# Shaping a nanobody against ribosomal protein bS6

Our target was bS6, a protein of the small ribosomal subunit, from a Clostridiaceae bacterium. The site lay across its beta strands and neighbouring loops, a patch of aliphatic and aromatic side chains with charged residues alongside.

Here is the target: MVMNKYETMYIISPTVDDEQGKALVEKFNNLISEHGELEKVEEWGRKKLAYEVQDQKEGYYVLLYFSANPEFPAELERNFKINENILKYLILNKED

And here is the starting nanobody: EVQLVESGGGLVQAGGSLRLSCVASGIILSKTAMAWYRQPPGNERDWVATILLTGINYADSVKGRFTVSRDNAKNTLYLQMNSLEPEDTATYYCWDFTLDIWGQGTLVTVSS

Co-folded model of the target and the binder:
Amino acid sequence: MVMNKYETMYIISPTVDDEQGKALVEKFNNLISEHGELEKVEEWGRKKLAYEVQDQKEGYYVLLYFSANPEFPAELERNFKINENILKYLILNKED
Amino acid sequence: EVQLVESGGGLVQAGGSLRLSCVASGIILSKTAMAWYRQPPGNERDWVATILLTGINYADSVKGRFTVSRDNAKNTLYLQMNSLEPEDTATYYCWDFTLDIWGQGTLVTVSS
Repeated sequence: MVMNKYETMYIISPTVDDEQGKALVEKFNNLISEHGELEKVEEWGRKKLAYEVQDQKEGYYVLLYFSANPEFPAELERNFKINENILKYLILNKED
Repeated sequence: EVQLVESGGGLVQAGGSLRLSCVASGIILSKTAMAWYRQPPGNERDWVATILLTGINYADSVKGRFTVSRDNAKNTLYLQMNSLEPEDTATYYCWDFTLDIWGQGTLVTVSS
């Protein structure tokens, strides 16, 4: 089975409290670990990501690095889309 | 205030090359995901490429011909376009994922 490397960022709704946010992070970490290898998790936290001032969006920002078969990203995307607490996400194939 | 400003568009012959720039102010490009999109005349805006911290993905139609890069010192995102085809004619936009902000666009015309 060919394993590809992926880089993913997702944003959890700012209305989610810290305990709920941690549980959500663990949910996706577990989902990835069931289908591949979770290589690194960077929780960027509740902040205005990548920005210094003004007109910034807030949320809980999580960056993931993982390896999985090429069919898994579609499953991960489906799980992001159905979760009302996930505001935005990106999944990139690092080999592409 | 956050702004994205594209430049580098122009008229180029098929087979030629062009480098587009997207200069950002009010954001740090190395700490966000960015993308290039294009809108051909009379058509919808199409995805071209996305870059996160280390990952870059390209639309199938541009793979091997277009390259995205960043210059962190200049806070600038680049799109190097090689082997241009008339079908690449479009207004090119840069876009920021976290703020959902677009630039004004730069026109690229590829003549045969």

Numbering runs sequentially along each chain, with no antibody scheme. At the start, the binder's CDR2 loop hydrogen-bonded to target Glu7 and lay against Trp44, Leu63 and Leu92. In CDR3, binder Phe97 rested among target Met9, Ile11, Lys88, Tyr89 and Leu90.

Every structure and outcome here was predicted by computer, and none was measured. Each design changed the best binder so far, which we'll call the reference.

## Design 1

If T32R, L53A, F97W and T98S were made together, the binder was predicted to bind much worse. No reliable pose emerged. Shortening binder Leu53 may have cost its packing against target Trp44 and Leu63, but we can't separate four changes.

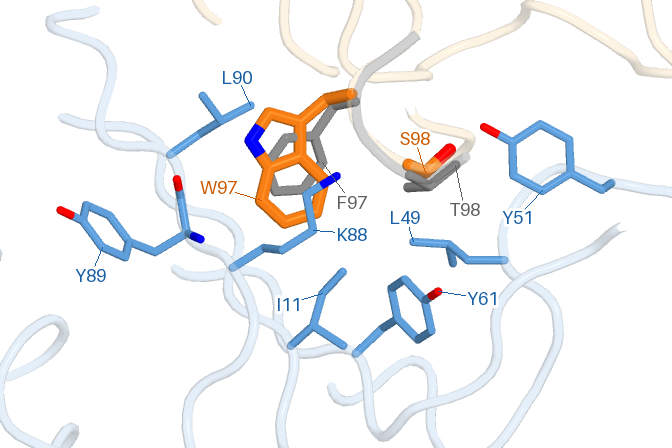
F97W and T98S are overlaid on the earlier pose near target Tyr61 and Tyr89, with old side chains gray, new ones orange and target residues blue. These views use one predicted model apiece and draw its polar contacts as dashes; a bond that most other predictions lack is treated as absent in the text.

## Design 2

With T32S, F97L, T98Q and L99I applied, predicted binding fell sharply. The binder could not be placed with confidence. Three CDR3 residues that touched the target had changed at once, plausibly spoiling that loop's fit.

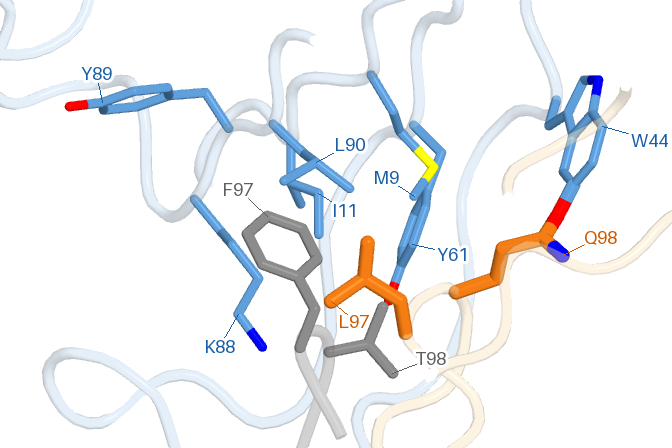
F97L and T98Q are shown near target Met9, Tyr61 and Tyr89.

## Design 3

I28L, T32V, I51T and L53R appeared to impair modelled binding. The pose was uncertain, though charged arginine seems an awkward substitute for a leucine that lay against target Trp44 and Leu63.

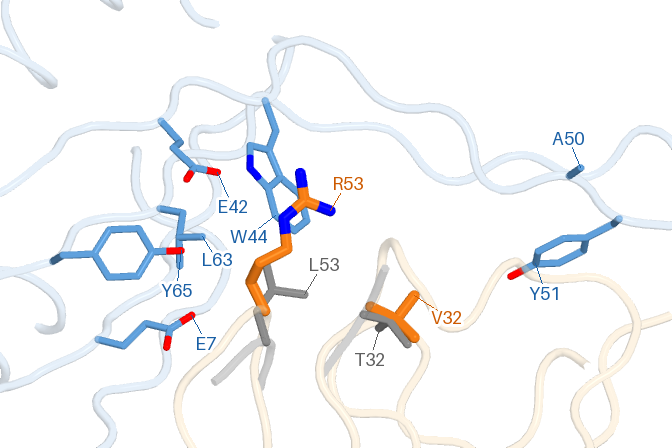
L53R and T32V appear with target Trp44, Leu63 and Tyr65.

## Design 4

Next came L99N, predicted to be looser than the reference. Binder Leu99 had leaned on target Lys57. Polar asparagine may suit lysine's hydrocarbon stem less well, although there was no dependable pose to check.

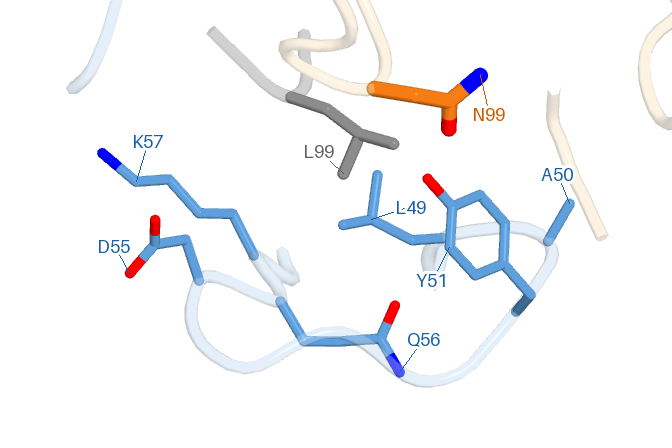
L99N is drawn near target Leu49, Gln56 and Lys57.

## Design 5

If G55A was made, the binder was expected to bind far better. Binder Gly55, in CDR2, had offered only a backbone hydrogen bond to target Glu7. Alanine kept that bond and added packing against target Glu7, Leu92 and Lys94. Nearby, binder Leu53 gained contact with target Tyr65, while binder Leu52 lost target Leu63.

Why would one methyl group matter so much? It probably filled a small gap, and it may also have steadied the loop, since alanine is less flexible than glycine. This design became the reference.

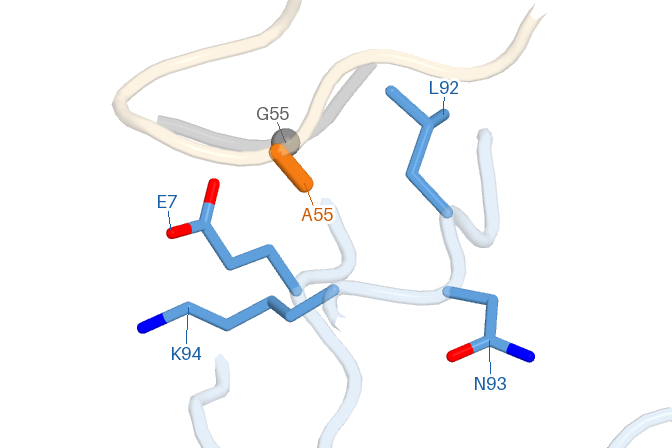
G55A is shown beside target Glu7, Leu92 and Lys94.

## Design 6

With T32R applied, computed binding was greatly reduced. Binder Thr32, in CDR1, had only grazed target Trp44, and the arginine version had no trustworthy pose, so the contacts don't explain the loss.

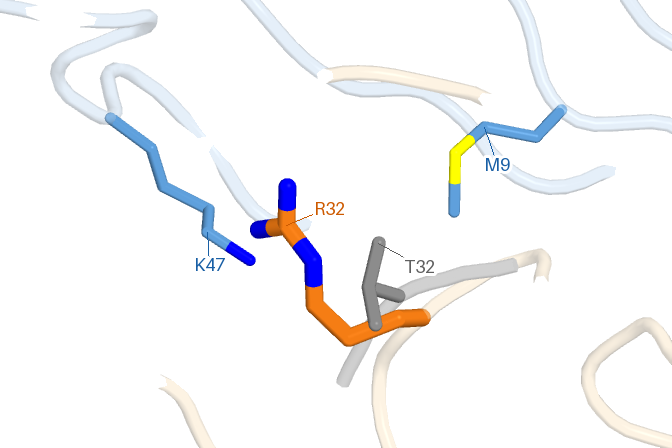
T32R is overlaid on the earlier pose with target Met9 and Lys47.

## Design 7

F97W appeared to leave predicted binding about the same. Tryptophan preserved phenylalanine's packing and its backbone hydrogen bond to target Lys88, and reached Ile11, a contact this reference lacked. There seemed to be room for a larger ring, but no clear reward, so Phe97 stayed.

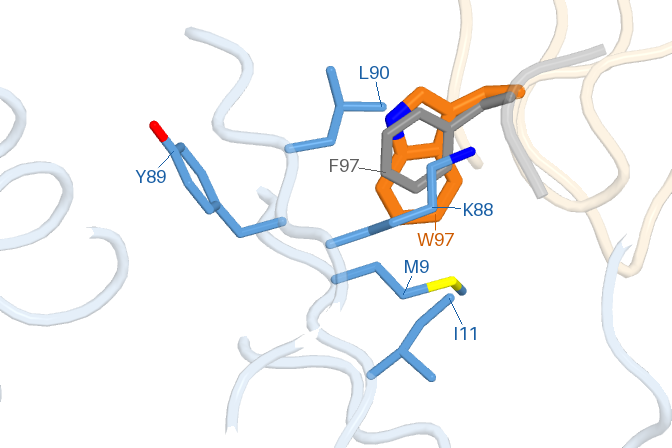
F97W appears among target Met9, Ile11, Lys88, Tyr89 and Leu90.

## Design 8

Now consider L52F, modelled as far looser than the reference. Binder Leu52 had fitted against target Glu7, Thr8, Met9 and Leu92. With phenylalanine, no convincing pose was found, perhaps because a rigid ring was too bulky so close to the strands.

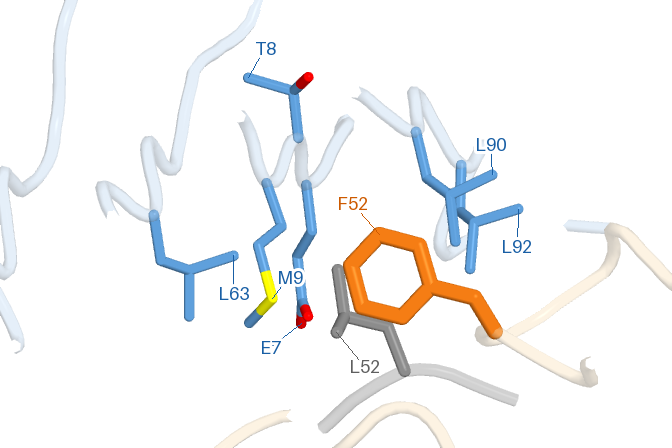
L52F is drawn with target Glu7, Thr8, Met9 and Leu92.

## Design 9

If I51E, I56Y, N57Q and Y58H were made, binding was predicted to be much worse. In the reference, binder Asn57 hydrogen-bonded to target Asp96 and the Asn93 backbone, and the backbone of binder Tyr58 also bonded to Asp96.

Afterwards, binder positions 56 to 58 met target Glu95 instead, and framework Lys63 lost its salt bridge to target Asp96. The new contacts apparently could not replace that network.

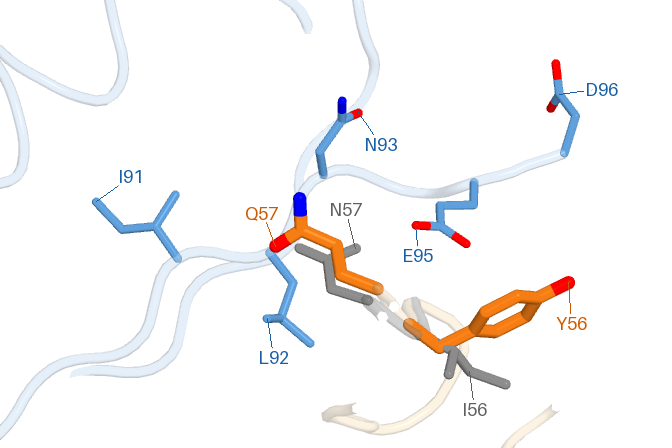
N57Q and I56Y are shown near target Asn93, Glu95 and Asp96.

## Design 10

With S30T, N57D, Y58N and T98I applied, expected binding dropped steeply. Binder Asp57 lost asparagine's hydrogen bonds and put a negative charge near target Glu95, while binder positions 58 and 63 let go of target Asp96. Binder Ile98 packed more widely than threonine had, but repulsion and lost bonds may have outweighed any benefit.

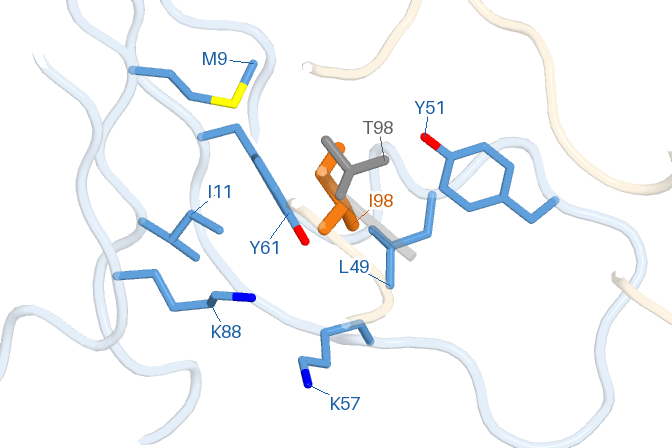
T98I appears with target Met9, Tyr51, Lys57 and Tyr61.

## Design 11

T98W appeared to impair predicted binding severely. Binder Thr98 had rested on target Tyr61, and tryptophan reached Met9, Trp44 and Leu49 as well. Those added contacts don't account for the result, though the large ring may have strained CDR3.

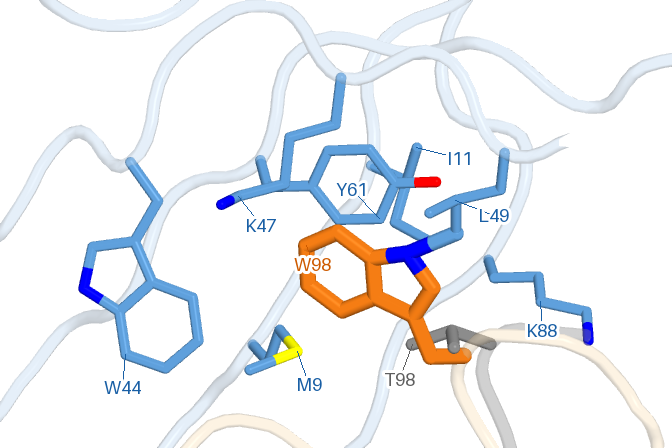
T98W is drawn among target Met9, Trp44, Leu49 and Tyr61.

## Design 12

Then came L52I, Y58L, L99F and D100L, computed to be much looser than the reference. No pose was credible. Isoleucine branches closer to the backbone than leucine and might have fitted poorly against target Met9, but any of these changes could have contributed.

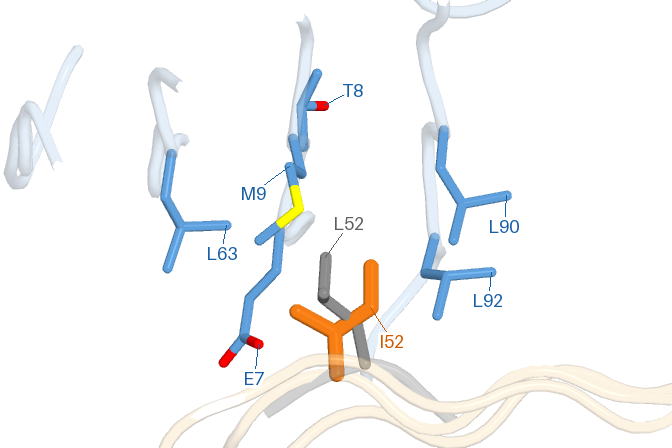
L52I is shown beside target Glu7, Met9 and Leu92.

## Design 13

If G26L, T50G, T54A and F97L were made, the binder was expected to bind far worse. Its placement was unresolved. The changes removed the binder's Thr50 side chain from target Leu92, its Thr54 hydroxyl from target Glu7, and its aromatic ring at 97, so several losses may have added up.

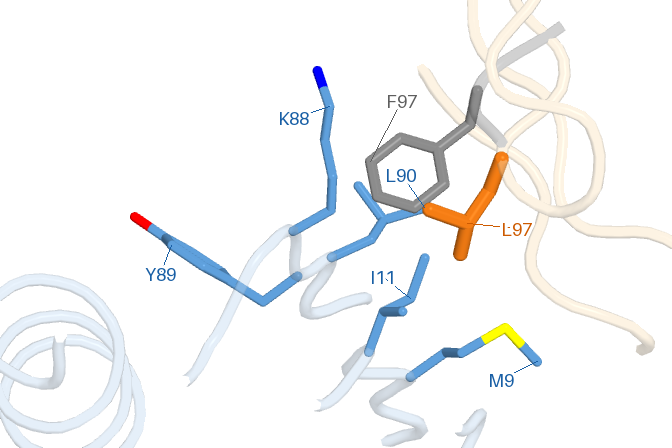
F97L appears near target Met9, Tyr89 and Leu90.

## Design 14

With T98V applied, predicted binding was maintained. Valine, similar in shape to threonine, stayed on target Tyr61 and added a backbone hydrogen bond to Lys88. The threonine hydroxyl therefore seemed dispensable, but the reference was unchanged.

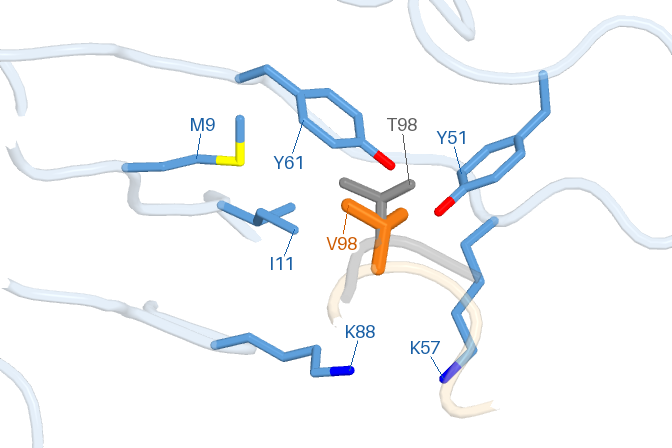
T98V is drawn with target Tyr61 and Lys88.

## Design 15

K31G, L53V, F97W and T98I appeared to improve modelled binding. In CDR3, Trp97 added target Ile11, and Ile98 reached target Lys57 while keeping Tyr61. Binder Val53 held on to target Trp44 and Leu63, gave up Tyr65, and made a backbone hydrogen bond to Glu7. Binder Gly31 only brushed target Trp44, where lysine had packed.

Broader hydrophobic contact from CDR3 may have helped. Still, F97W alone had been neutral and the others were never isolated, so the credit belongs to the set. All four joined G55A in the reference.

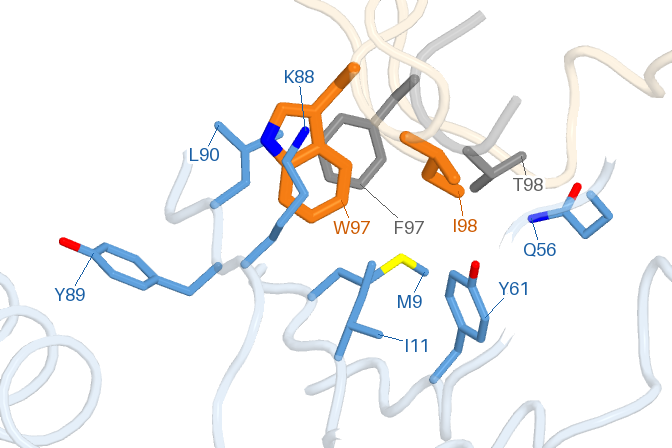
F97W and T98I are shown with target Ile11, Tyr61 and Tyr89.

## Design 16

Take I28V, predicted to be about level with the reference. Neither side chain at this CDR1 position made lasting contact with the target, which fits a neutral result. Binder Ile28 stayed.

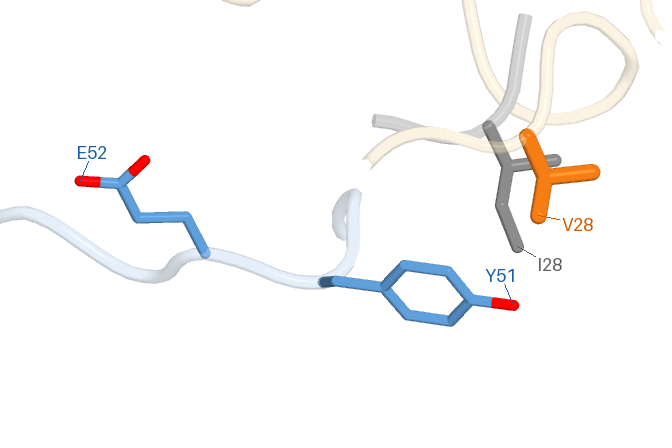
I28V appears with target Tyr51 and Glu52.

## Design 17

If I28P, A55T, N57H and I98A were made, the binder was predicted to bind worse. Binder Thr55 gained a hydrogen bond to target Glu7, but the smaller Ala98 no longer reached target Lys57. Binder positions 57, 58 and 63 also lost their polar links to target Asp96, and these losses plausibly outweighed the new bond.

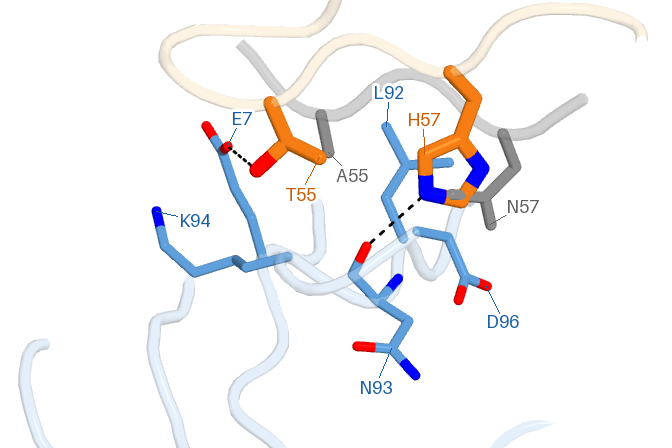
A55T and N57H are drawn near target Glu7, Asn93 and Asp96.

## What this target wants from a binder

The best overall was design 15, carrying K31G, L53V, G55A, F97W and T98I. It was predicted to bind far better than the starting nanobody, with moderate confidence in the modelled interface.

Here is its sequence: EVQLVESGGGLVQAGGSLRLSCVASGIILSGTAMAWYRQPPGNERDWVATILVTAINYADSVKGRFTVSRDNAKNTLYLQMNSLEPEDTATYYCWDWILDIWGQGTLVTVSS

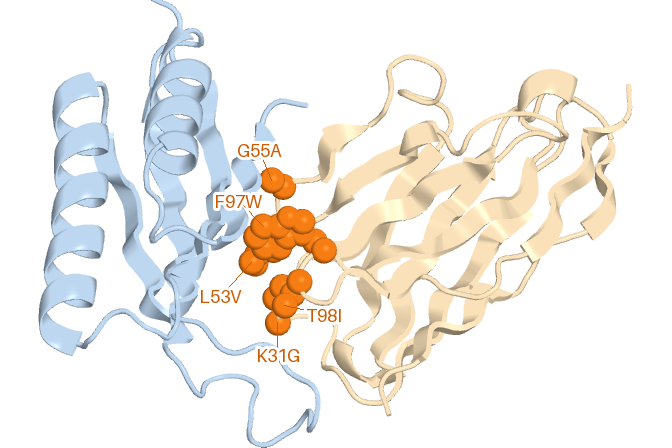
The whole final complex shows the target in pale blue and the binder in pale orange, with changed side chains as orange spheres.

The predictions favored a compact CDR2: leucine at binder position 52, an aliphatic residue at 53, threonine bonding to target Glu7 at 54, and especially alanine at 55, the only change that helped on its own. They also favored keeping binder Asn57, Tyr58 and Lys63 around target Asp96, although that evidence came from combined changes.

In CDR3, they favored an aromatic ring at 97, a modest beta-branched side chain at 98 against target Tyr61, and leucine over asparagine at 99. They argued against large rings at binder positions 52 and 98, arginine at 32 and, less certainly, negative charge near target Glu95.